# Tuning an antibody Fv against a Streptomyces condensation domain-containing protein

The target was a condensation domain-containing protein from Streptomyces, possibly a single domain of it: MDGLDQLARHDVVHAALGMHPDGITGLSSSLFSLAIRPAEPSRLHLTVAREALAAARSPLWKSSTRRIVDLPSELPCYLVAGTISVPGIEQPLFQAKVTTAHADGLHFLVLDLTSAALQYLDSYTEIIEAITHTISFSDPEPKPAPPGPPATSRILEVLQ

The starting Fv, with its heavy (H:) and light (L:) chains each numbered sequentially, was: VH: QVQLVQSGAEVKKPGASVKVSCKASGYTFTNFAMHWVRQAPGQGLEWMGWISTNGRSTNYTQMFQGRVTMTRDTSISTAYMEVSRLRSDDTAVYYCARWGSGDTDHFGLHVWGKGTTVTVSS VL: QSALTQPPSASGSPGQSVTISCTGTSSDVGDLDIVSWYQQHPGKAPKLMIYEDDERPSGVPDRFSGSKSGNTASLTVSGLQAEDEADYYCSSLLEIYTGVFGGGTKLTVL

Predicted starting complex, target first:
């Protein structure tokens, strides 16, 4: 099963591959993905917290830092970032994951940035935080009333 | 050393308001949310609500909606909790507590003030 | 009524183990999650003993342990000592940063 099949199985709606200089090899890669998953509306914020804690507790972490991200939308938003050790890959990778609620009240979002280019750790953390803040502009005011059509297309707009 | 220092005991009449302060030291105040918990005499702990790291968000439990205001002043590292229209059953010890530990946001109330006793009597 | 049920009391002799339960009243599937335990001696502020179901803050002895199975969380105090006599509260996450406390358990060391 290739990487695209795995992404589709996890409700990934956008993925991007980056290539950048890497001192020794001359080139490294990064993968960004955005997943949208349904959640029970009455438990959305708890679901986000549970998913964020599960991400932070992955056995793959060699080191990690957790942060709460204050969004303009005031929706719950959790970041975990650090280095992971993946079986079968000899060098450690950088990973940053954001788990947050969608403004539609029906879904939660998972943003994942994984990279072999460890020299850019701070830049990647800034990038995923910026992307997360940009998502808050696709729905300028969350509503408690039943929403219209799903907001999947709006999310693609914030990724440019 | 991490500390939360609360204002002193208050005695109020029904219908009045009380504002309790909680001064933080020993950590970066703006990195952590502040929660408020109360405890009536002989009773258990009751979560009142919280104010976010930058003060932009507050969340109050339903019991306190419309009567509680939580604020913070980052210039003096101090959080405030005000209860209006006090009733006799608001007699309690009021605690401030910091969410998160150390330099990372672990879940839970990791640091507690010593409490402020508020007595509401006619 | 609290959404979390604890026994009102528990007791043990020095050196024994005591387990205090905390049960969610509204769910049979995973709603009791991200559990914390607090110790409170008379006249003192609460102190965090367990967070995130089973983690101990720095300075809490390893004779305090937390676990969660189904809709029930447990605090176990092994090697019971006189200073463990206190009230114990569980807490479970309900919304963003907001939790709910159990009714408390008075632990007596005999």
């Amino acid at each position: 099963m290739d990487g695209l099949d795995q992404l589709a199985r996890h409700d990934v709606v956008h993925a991007a591959l980056g290539m950048h200089p890497d001192g020794i090899t001359g080139l490294s890669s990064s993968l960004f993905s955005l997943a949208i998953r349904p959640a029970e509306p009455s438990r959305l914020h708890l679901t986000v917290a549970r998913e964020a804690l599960a991400a932070a507790r992955s056995p793959l972490w060699k080191s990690s830092t957790r942060r709460i991200v204050d969004l303009p939308s005031e929706l719950p938003c959790y970041l975990v970032a650090g280095t992971i050790s993946v079986p079968g890959i000899e060098q450690p990778l950088f990973q940053a994951k954001v788990t947050t609620a969608h403004a539609d009240g029906l879904h939660f979002l998972v943003l994942d940035l994984t990279s072999a280019a460890l020299q850019y750790l701070d830049s990647y953390t800034e990038i995923i935080e910026a992307i997360t803040h940009t998502i808050s502009f696709s729905d300028p005011e969350p509503k408690p009333a039943p929403p219209g059509p799903p907001a999947t297309s709006r999310i693609l707009e914030v990724l440019q | 050393q991490v500390q939360l220092v609360q204002s002193g005991a208050e005695v109020k009449k029904p219908g009045a308001s009380v504002k309790v302060s909680c001064k933080a030291s020993g950590y970066t105040f703006t990195n952590f949310a502040m929660h408020w918990v109360r405890q009536a005499p002989g009773q258990g702990l009751e979560w009142m609500g919280w104010i976010s790291t930058n003060g932009r968000s507050t969340n109050y439990t339903q019991m306190f909606q419309g009567r509680v205001t939580m604020t913070r002043d980052t210039s003096i590292s101090t959080a405030y909790m005000e209860v209006s229209r006090l009733r006799s059953d608001d007699t309690a010890v009021y605690y401030c507590a910091r969410w998160g530990s150390g330099d990372t946001d672990h879940f839970g109330l990791h640091v507690w003030g010593k409490g402020t006793t508020v007595t509401v009597s006619s | 009524q609290s959404a979390l049920t604890q026994p009102p009391s528990a007791s043990g002799s020095p050196g024994q183990s005591v387990t205090i339960s905390c049960t969610g009243t509204s769910s049979d599937v995973g709603d009791l999650d991200i559990v914390s335990w607090y110790q409170q001696h008379p006249g003192k502020a609460p102190k965090l003993m367990i967070y995130e179901d089973d983690e101990r803050p720095s300075g809490v002895p390893d004779r305090f342990s937390g676990s969660k199975s189904g809709n029930t969380a447990s605090l176990t105090v092994s090697g019971l000592q006189a200073e463990d006599e206190a009230d114990y509260y569980c807490s479970s996450l309900l919304e963003i940063y907001t939790g709910v406390f159990g009714g408390g358990t008075k632990l007596t060391v005999l």

Every structure and binding effect described here was computed rather than measured.

## Around the target's Ala49 and Asp70

Relative to the starting design, L:I34R was predicted to strongly disfavor complex formation. In CDR-L1, L:Ile34 had rested against Ala49 and Leu53 on a target helix. The variant could not be placed reliably, but a long, charged arginine probably suited this nonpolar patch poorly.

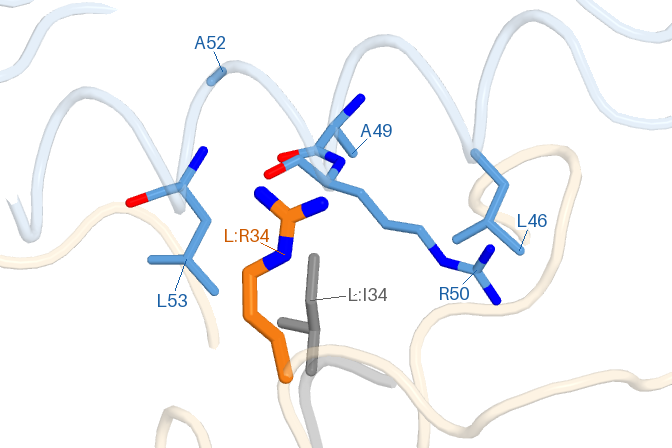
L:I34R laid onto the earlier pose, with the old side chain gray, the new one orange and target residues, including Ala49 and Leu53, blue. These views use one predicted model apiece and draw its polar contacts as dashes; the text counts only contacts that most of the models share.

After H:N54K + H:F107D + L:E52Q + L:E55D, the Fv was expected to bind far more loosely. H:Asn54 had touched target Asp70, H:Phe107 had covered target Ala49 and Tyr78, and L:Glu52 and L:Glu55 had formed salt bridges with target Arg66 and Arg57, respectively. Putting a charge on the nonpolar patch may have hurt, but no dependable pose emerged and no single mutation could be blamed.

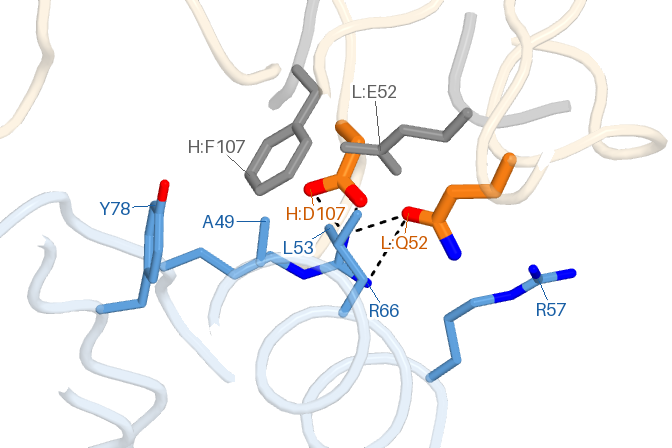
L:E52Q and H:F107D with target Ala49, Leu53, Arg57, Arg66 and Tyr78.

With H:N54H, the Fv showed roughly the same computed affinity as the starting design, which was retained. The CDR-H2 asparagine had leaned on target Asp70, whereas histidine only grazed it, suggesting that this contact contributed little.

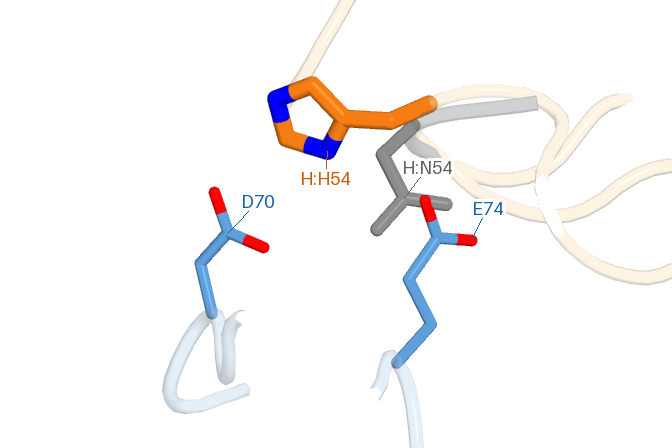
H:N54H near target Asp70 and Glu74, with the old binder laid onto the new pose.

H:F107Q + L:S27E + L:D31T + L:I96W pushed predicted binding sharply downward. These mutations removed the H:Phe107 ring and the L:Asp31 charge that had paired with target Arg43. They also enlarged L:Ser27, at the fringe of that arginine, and L:Ile96, which had lain against target Pro76. Without a trustworthy pose, lost packing and crowding were both possible causes.

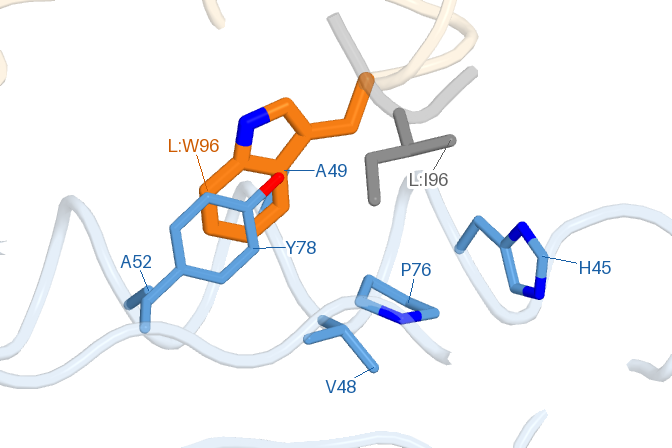
L:I96W laid onto the earlier pose, near target His45, Pro76 and Tyr78.

Compared with the starting design, H:R56M + H:T104D + L:D33Y + L:I34Y seemed to strongly disfavor the modelled complex. H:Arg56 had been peripheral, but H:Thr104 had hydrogen-bonded to the backbone of target Arg66, and L:Asp33 had paired with target Arg50. Tyrosine may also have been too bulky to replace L:Ile34, though the variant's placement was too uncertain to tell.

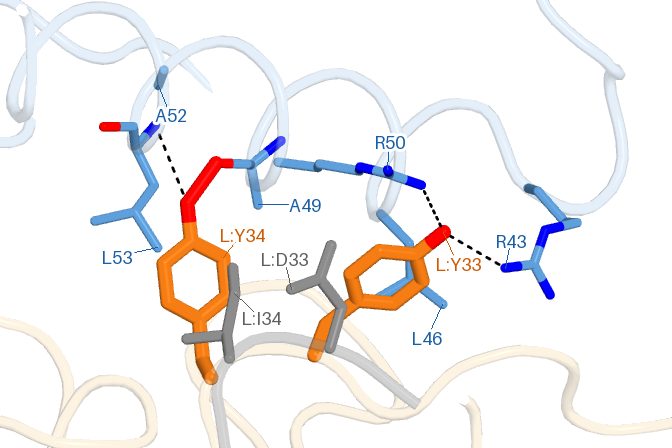
L:I34Y and L:D33Y with target Leu46, Ala49, Arg50 and Leu53.

## The target's Arg66 to Asp70 stretch

After H:T53H + L:D31Q, the Fv was predicted to bind about as before, and the starting design stayed in place. H:His53 kept threonine's hydrogen bond to target Asp70 and added packing there, while L:Gln31 gave up the salt bridge to target Arg43. Elsewhere, L:Ile96 reached target Tyr78 and L:Asp33 stopped packing against target Arg50. The gains and losses may have cancelled.

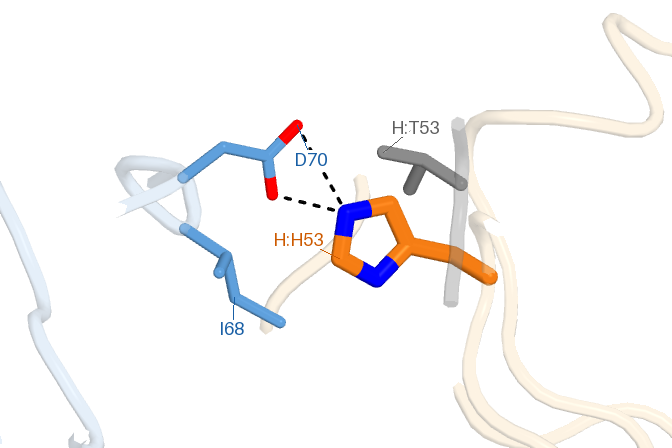
H:T53H with target Ile68 and Asp70.

With H:T53R + H:D105P, the Fv showed a computed gain in affinity and became the best design so far. In a shifted pose, H:Arg53 replaced the hydrogen bond to target Asp70 with a salt bridge. In CDR-H3, H:Asp105 had hydrogen-bonded to the backbone of target Arg66 and Ile68, whereas proline nestled along Arg66, Arg67 and Ile68. Pairing opposite charges plausibly helped, but neither mutation was tested alone.

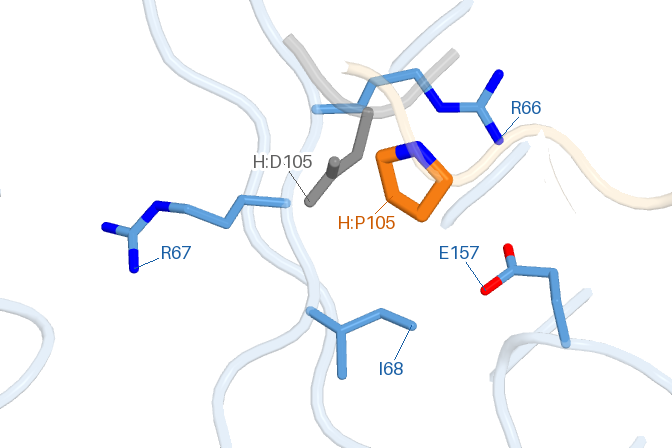
H:D105P with target Arg66, Arg67 and Ile68.

## The light-chain loops and the target's helical face

Basically, H:S52N + L:V35Y + L:D54P + L:L93F moved predicted binding downward. Proline removed the L:Asp54 salt bridge to target Arg57, and L:Phe93 only skimmed target Leu46, where leucine had packed. H:Asn52 scarcely reached target Glu74, and L:Tyr35, like the valine before it, made no lasting contact. The pose moved, and a new backbone hydrogen bond from L:Asp53 to target Arg57 apparently did not compensate.

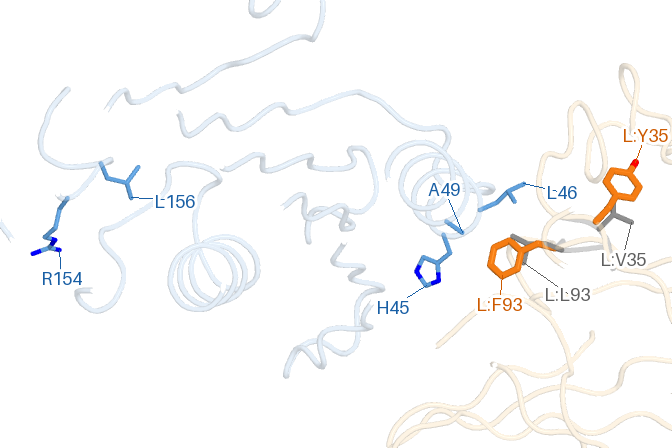
L:L93F and L:V35Y with target His45, Leu46 and Ala49.

Relative to the best design so far, L:D33E was predicted to favor complex formation, and it was carried forward. Aspartate had packed and paired with target Arg50. Glutamate, one methylene longer, kept those contacts while adding a salt bridge to target Arg43 and packing against Leu46. As the pose adjusted, H:Pro105 met target Tyr78, and L:Tyr97 engaged target Ala49 and the His45 backbone. Extra reach with the same charge probably allowed this fit.

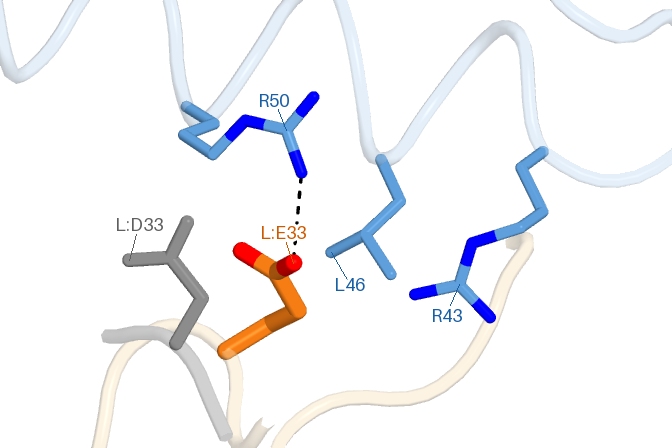
L:D33E with target Arg43, Leu46 and Arg50, the old binder laid onto the new pose.

After L:E95L, the Fv was expected to bind much more loosely. In the best design so far, L:Glu95 of CDR-L3 lay along target Ser42 to His45 and hydrogen-bonded to the backbone of Leu44, His45 and Leu46. Leucine's side chain could form no such bonds and made no stable contact. The Fv shifted and lost the recent H:Pro105 and L:Tyr97 contacts, suggesting that glutamate had anchored this particular pose.

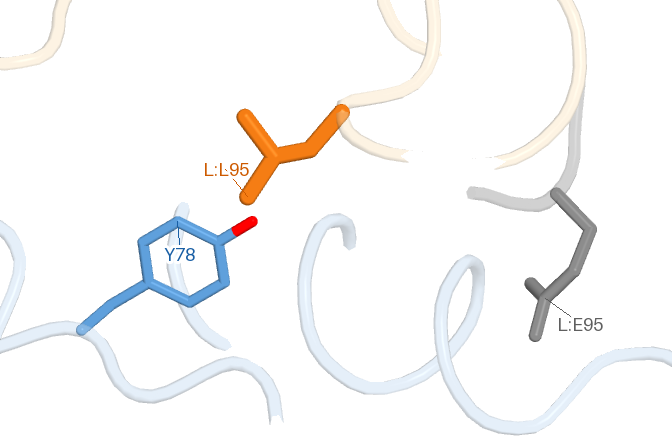
L:E95L with target Tyr78, the old binder laid onto the new pose.

With H:D103G + L:L94I, the Fv showed a loss in computed affinity. H:Asp103 and L:Leu94 had only brushed target Arg66 and Leu46, respectively, and their replacements held no contact. The cost may have been indirect, since L:Ile96 lost its packing with target His45, and L:Tyr97 lost contacts with target Ala49 and the His45 backbone.

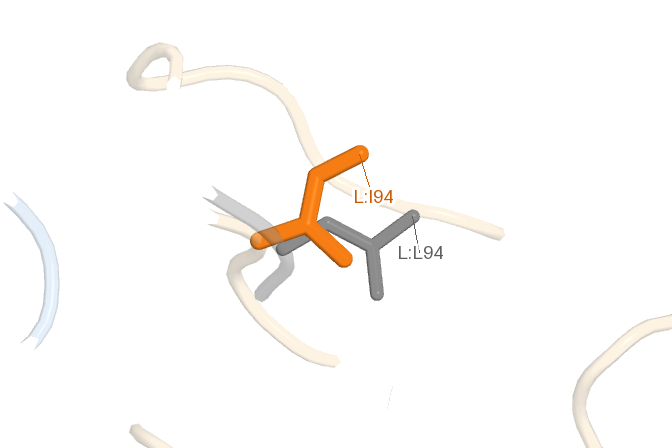
L:L94I, with no target residue near enough to draw.

On its own, L:L94I pushed predicted binding downward. Besides the faint touch on target Leu46, the variant lost H:Pro105 packing against target Tyr78, the L:Glu33 bridge to target Arg43 and the L:Tyr97 bond to target His45. Isoleucine branches closer to the backbone than leucine, which may have unsettled CDR-L3 in this sequence context.

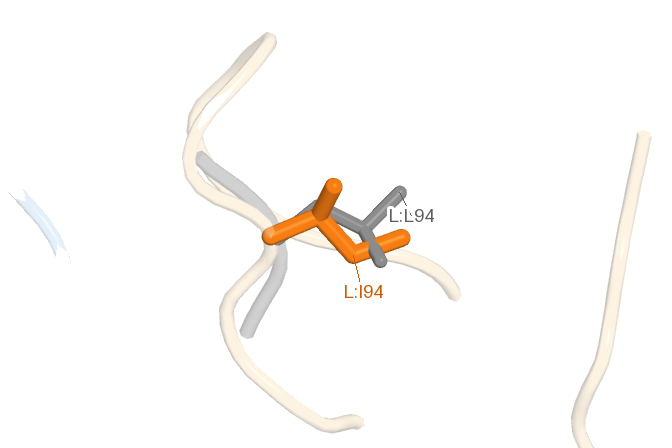
L:L94I alone, with no target residue within drawing distance.

Against the best design so far, H:R56Y + L:I34L seemed to strongly disfavor the modelled complex. H:Arg56 had rested on target Glu74, which tyrosine hardly reached. L:Leu34 still covered target Ala49 and Leu53, but the pose changed, parting L:Glu95 from target Ser42 and Arg43, and H:Pro105 from target Tyr78.

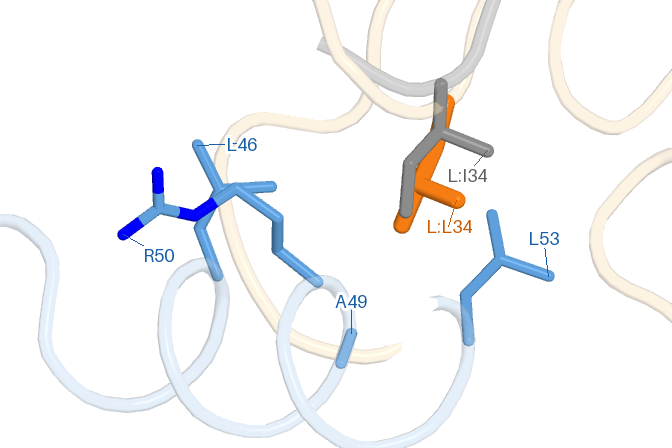
L:I34L with target Leu46, Ala49, Arg50 and Leu53.

After L:D54G, the Fv was predicted to bind more loosely. Glycine erased the CDR-L2 salt bridge to target Arg57, while L:Glu33 lost its bridge to target Arg43 and L:Tyr97 let go of target His45. Together with the earlier variant containing L:D54P, this suggested that the acidic side chain mattered.

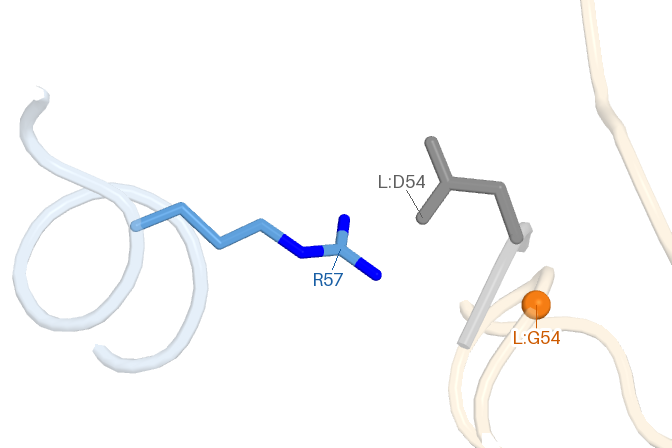
L:D54G with target Arg57.

## The target's loop, helix and strand

With H:S57Q, computed affinity was about level with the best design so far, and the mutation was not kept. Serine in CDR-H2 had hydrogen-bonded to target Glu74, which glutamine merely grazed. The shifted pose also lacked the L:Glu33 bridge to target Arg43, so neither contact appeared essential.

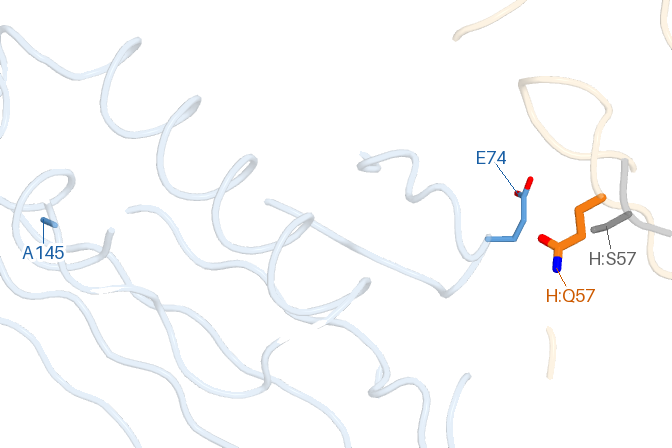
H:S57Q with target Glu74 and Ala145.

By itself, L:I34L drove predicted binding steeply downward. Leucine kept isoleucine's contact with target Leu53 but lost Ala49. The Fv moved, breaking the L:Glu95 and L:Tyr97 hydrogen bonds to the target backbone at Leu44 and His45. This patch therefore seemed to need isoleucine's shape as well as its nonpolar character.

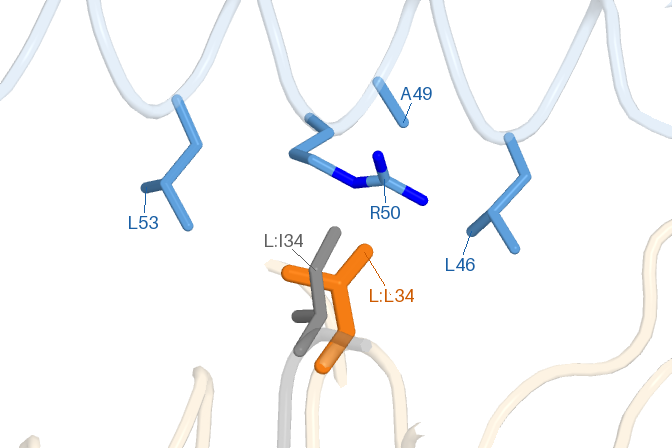
L:I34L alone, with target Leu46, Ala49, Arg50 and Leu53.

Relative to the best design so far, H:A33P + H:P105D + L:L94I + L:E95G was predicted to favor complex formation, and all four mutations were kept. The restored H:Asp105 gave up proline's contact with target Tyr78 but hydrogen-bonded to the backbone of both Arg66 and Ile68. In the new pose, H:Arg53 and H:Thr104 bonded to the same strand's backbone and H:Trp99 packed against target Ile68, although H:Ser57 lost its bond to target Glu74.

H:Pro33, L:Ile94 and L:Gly95 made no persistent target contact. A firmer hold on the strand may have offset losing the L:Glu95 anchor, but the contacts did not reveal which mutation was responsible or why L:L94I was now tolerated.

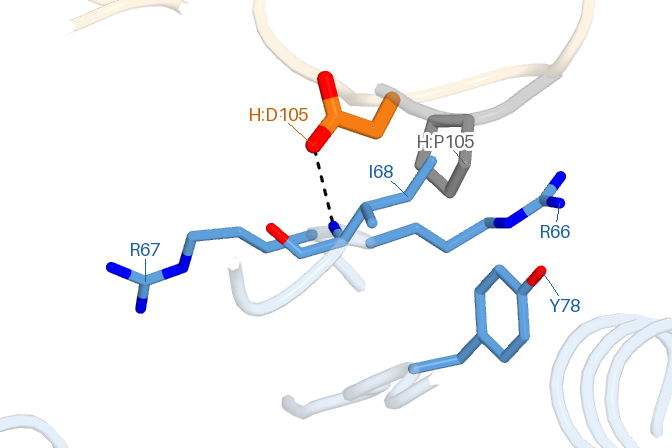
H:P105D with target Arg66, Arg67, Ile68 and Tyr78.

## The whole interface

The best design overall carried H:A33P + H:T53R + L:D33E + L:L94I + L:E95G and was predicted to bind far better than the starting Fv: VH: QVQLVQSGAEVKKPGASVKVSCKASGYTFTNFPMHWVRQAPGQGLEWMGWISRNGRSTNYTQMFQGRVTMTRDTSISTAYMEVSRLRSDDTAVYYCARWGSGDTDHFGLHVWGKGTTVTVSS VL: QSALTQPPSASGSPGQSVTISCTGTSSDVGDLEIVSWYQQHPGKAPKLMIYEDDERPSGVPDRFSGSKSGNTASLTVSGLQAEDEADYYCSSLIGIYTGVFGGGTKLTVL

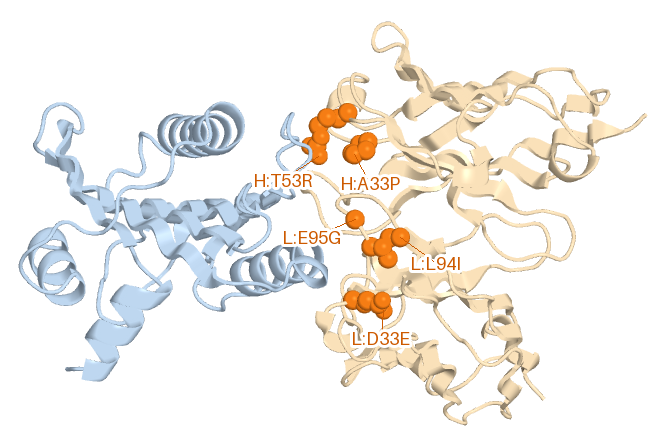
The final complex, with the target pale blue, the binder pale orange and side chains that differ from the start as orange spheres.

The predictions favored a closely fitted nonpolar center, with L:Ile34 on target Ala49 and Leu53 and the aromatic H:Phe107 on target Ala49 and Tyr78. Beside it, the polar H:Thr104, H:Asp105 and H:His106 hydrogen-bonded to the target's Arg66 to Ile68 strand.

Around this center, they favored complementary charges: H:Arg53 for target Asp70, and acidic residues from L:Glu52 to L:Glu55 for target Arg50, Arg57 and Arg66. The longer L:Glu33 was preferred to aspartate, although in the final pose it kept only its packing against target Leu46.

The predictions argued against replacing L:Ile34, even with leucine, and against removing the L:Asp54 charge. Polar replacements for H:Phe107 also looked risky, though they were tried only in combination. Changes to L:Leu94 and L:Glu95 depended on context: the single mutations tried were disfavored, and substitutions there were accepted only in a combination whose modelled pose made more hydrogen bonds to the target strand.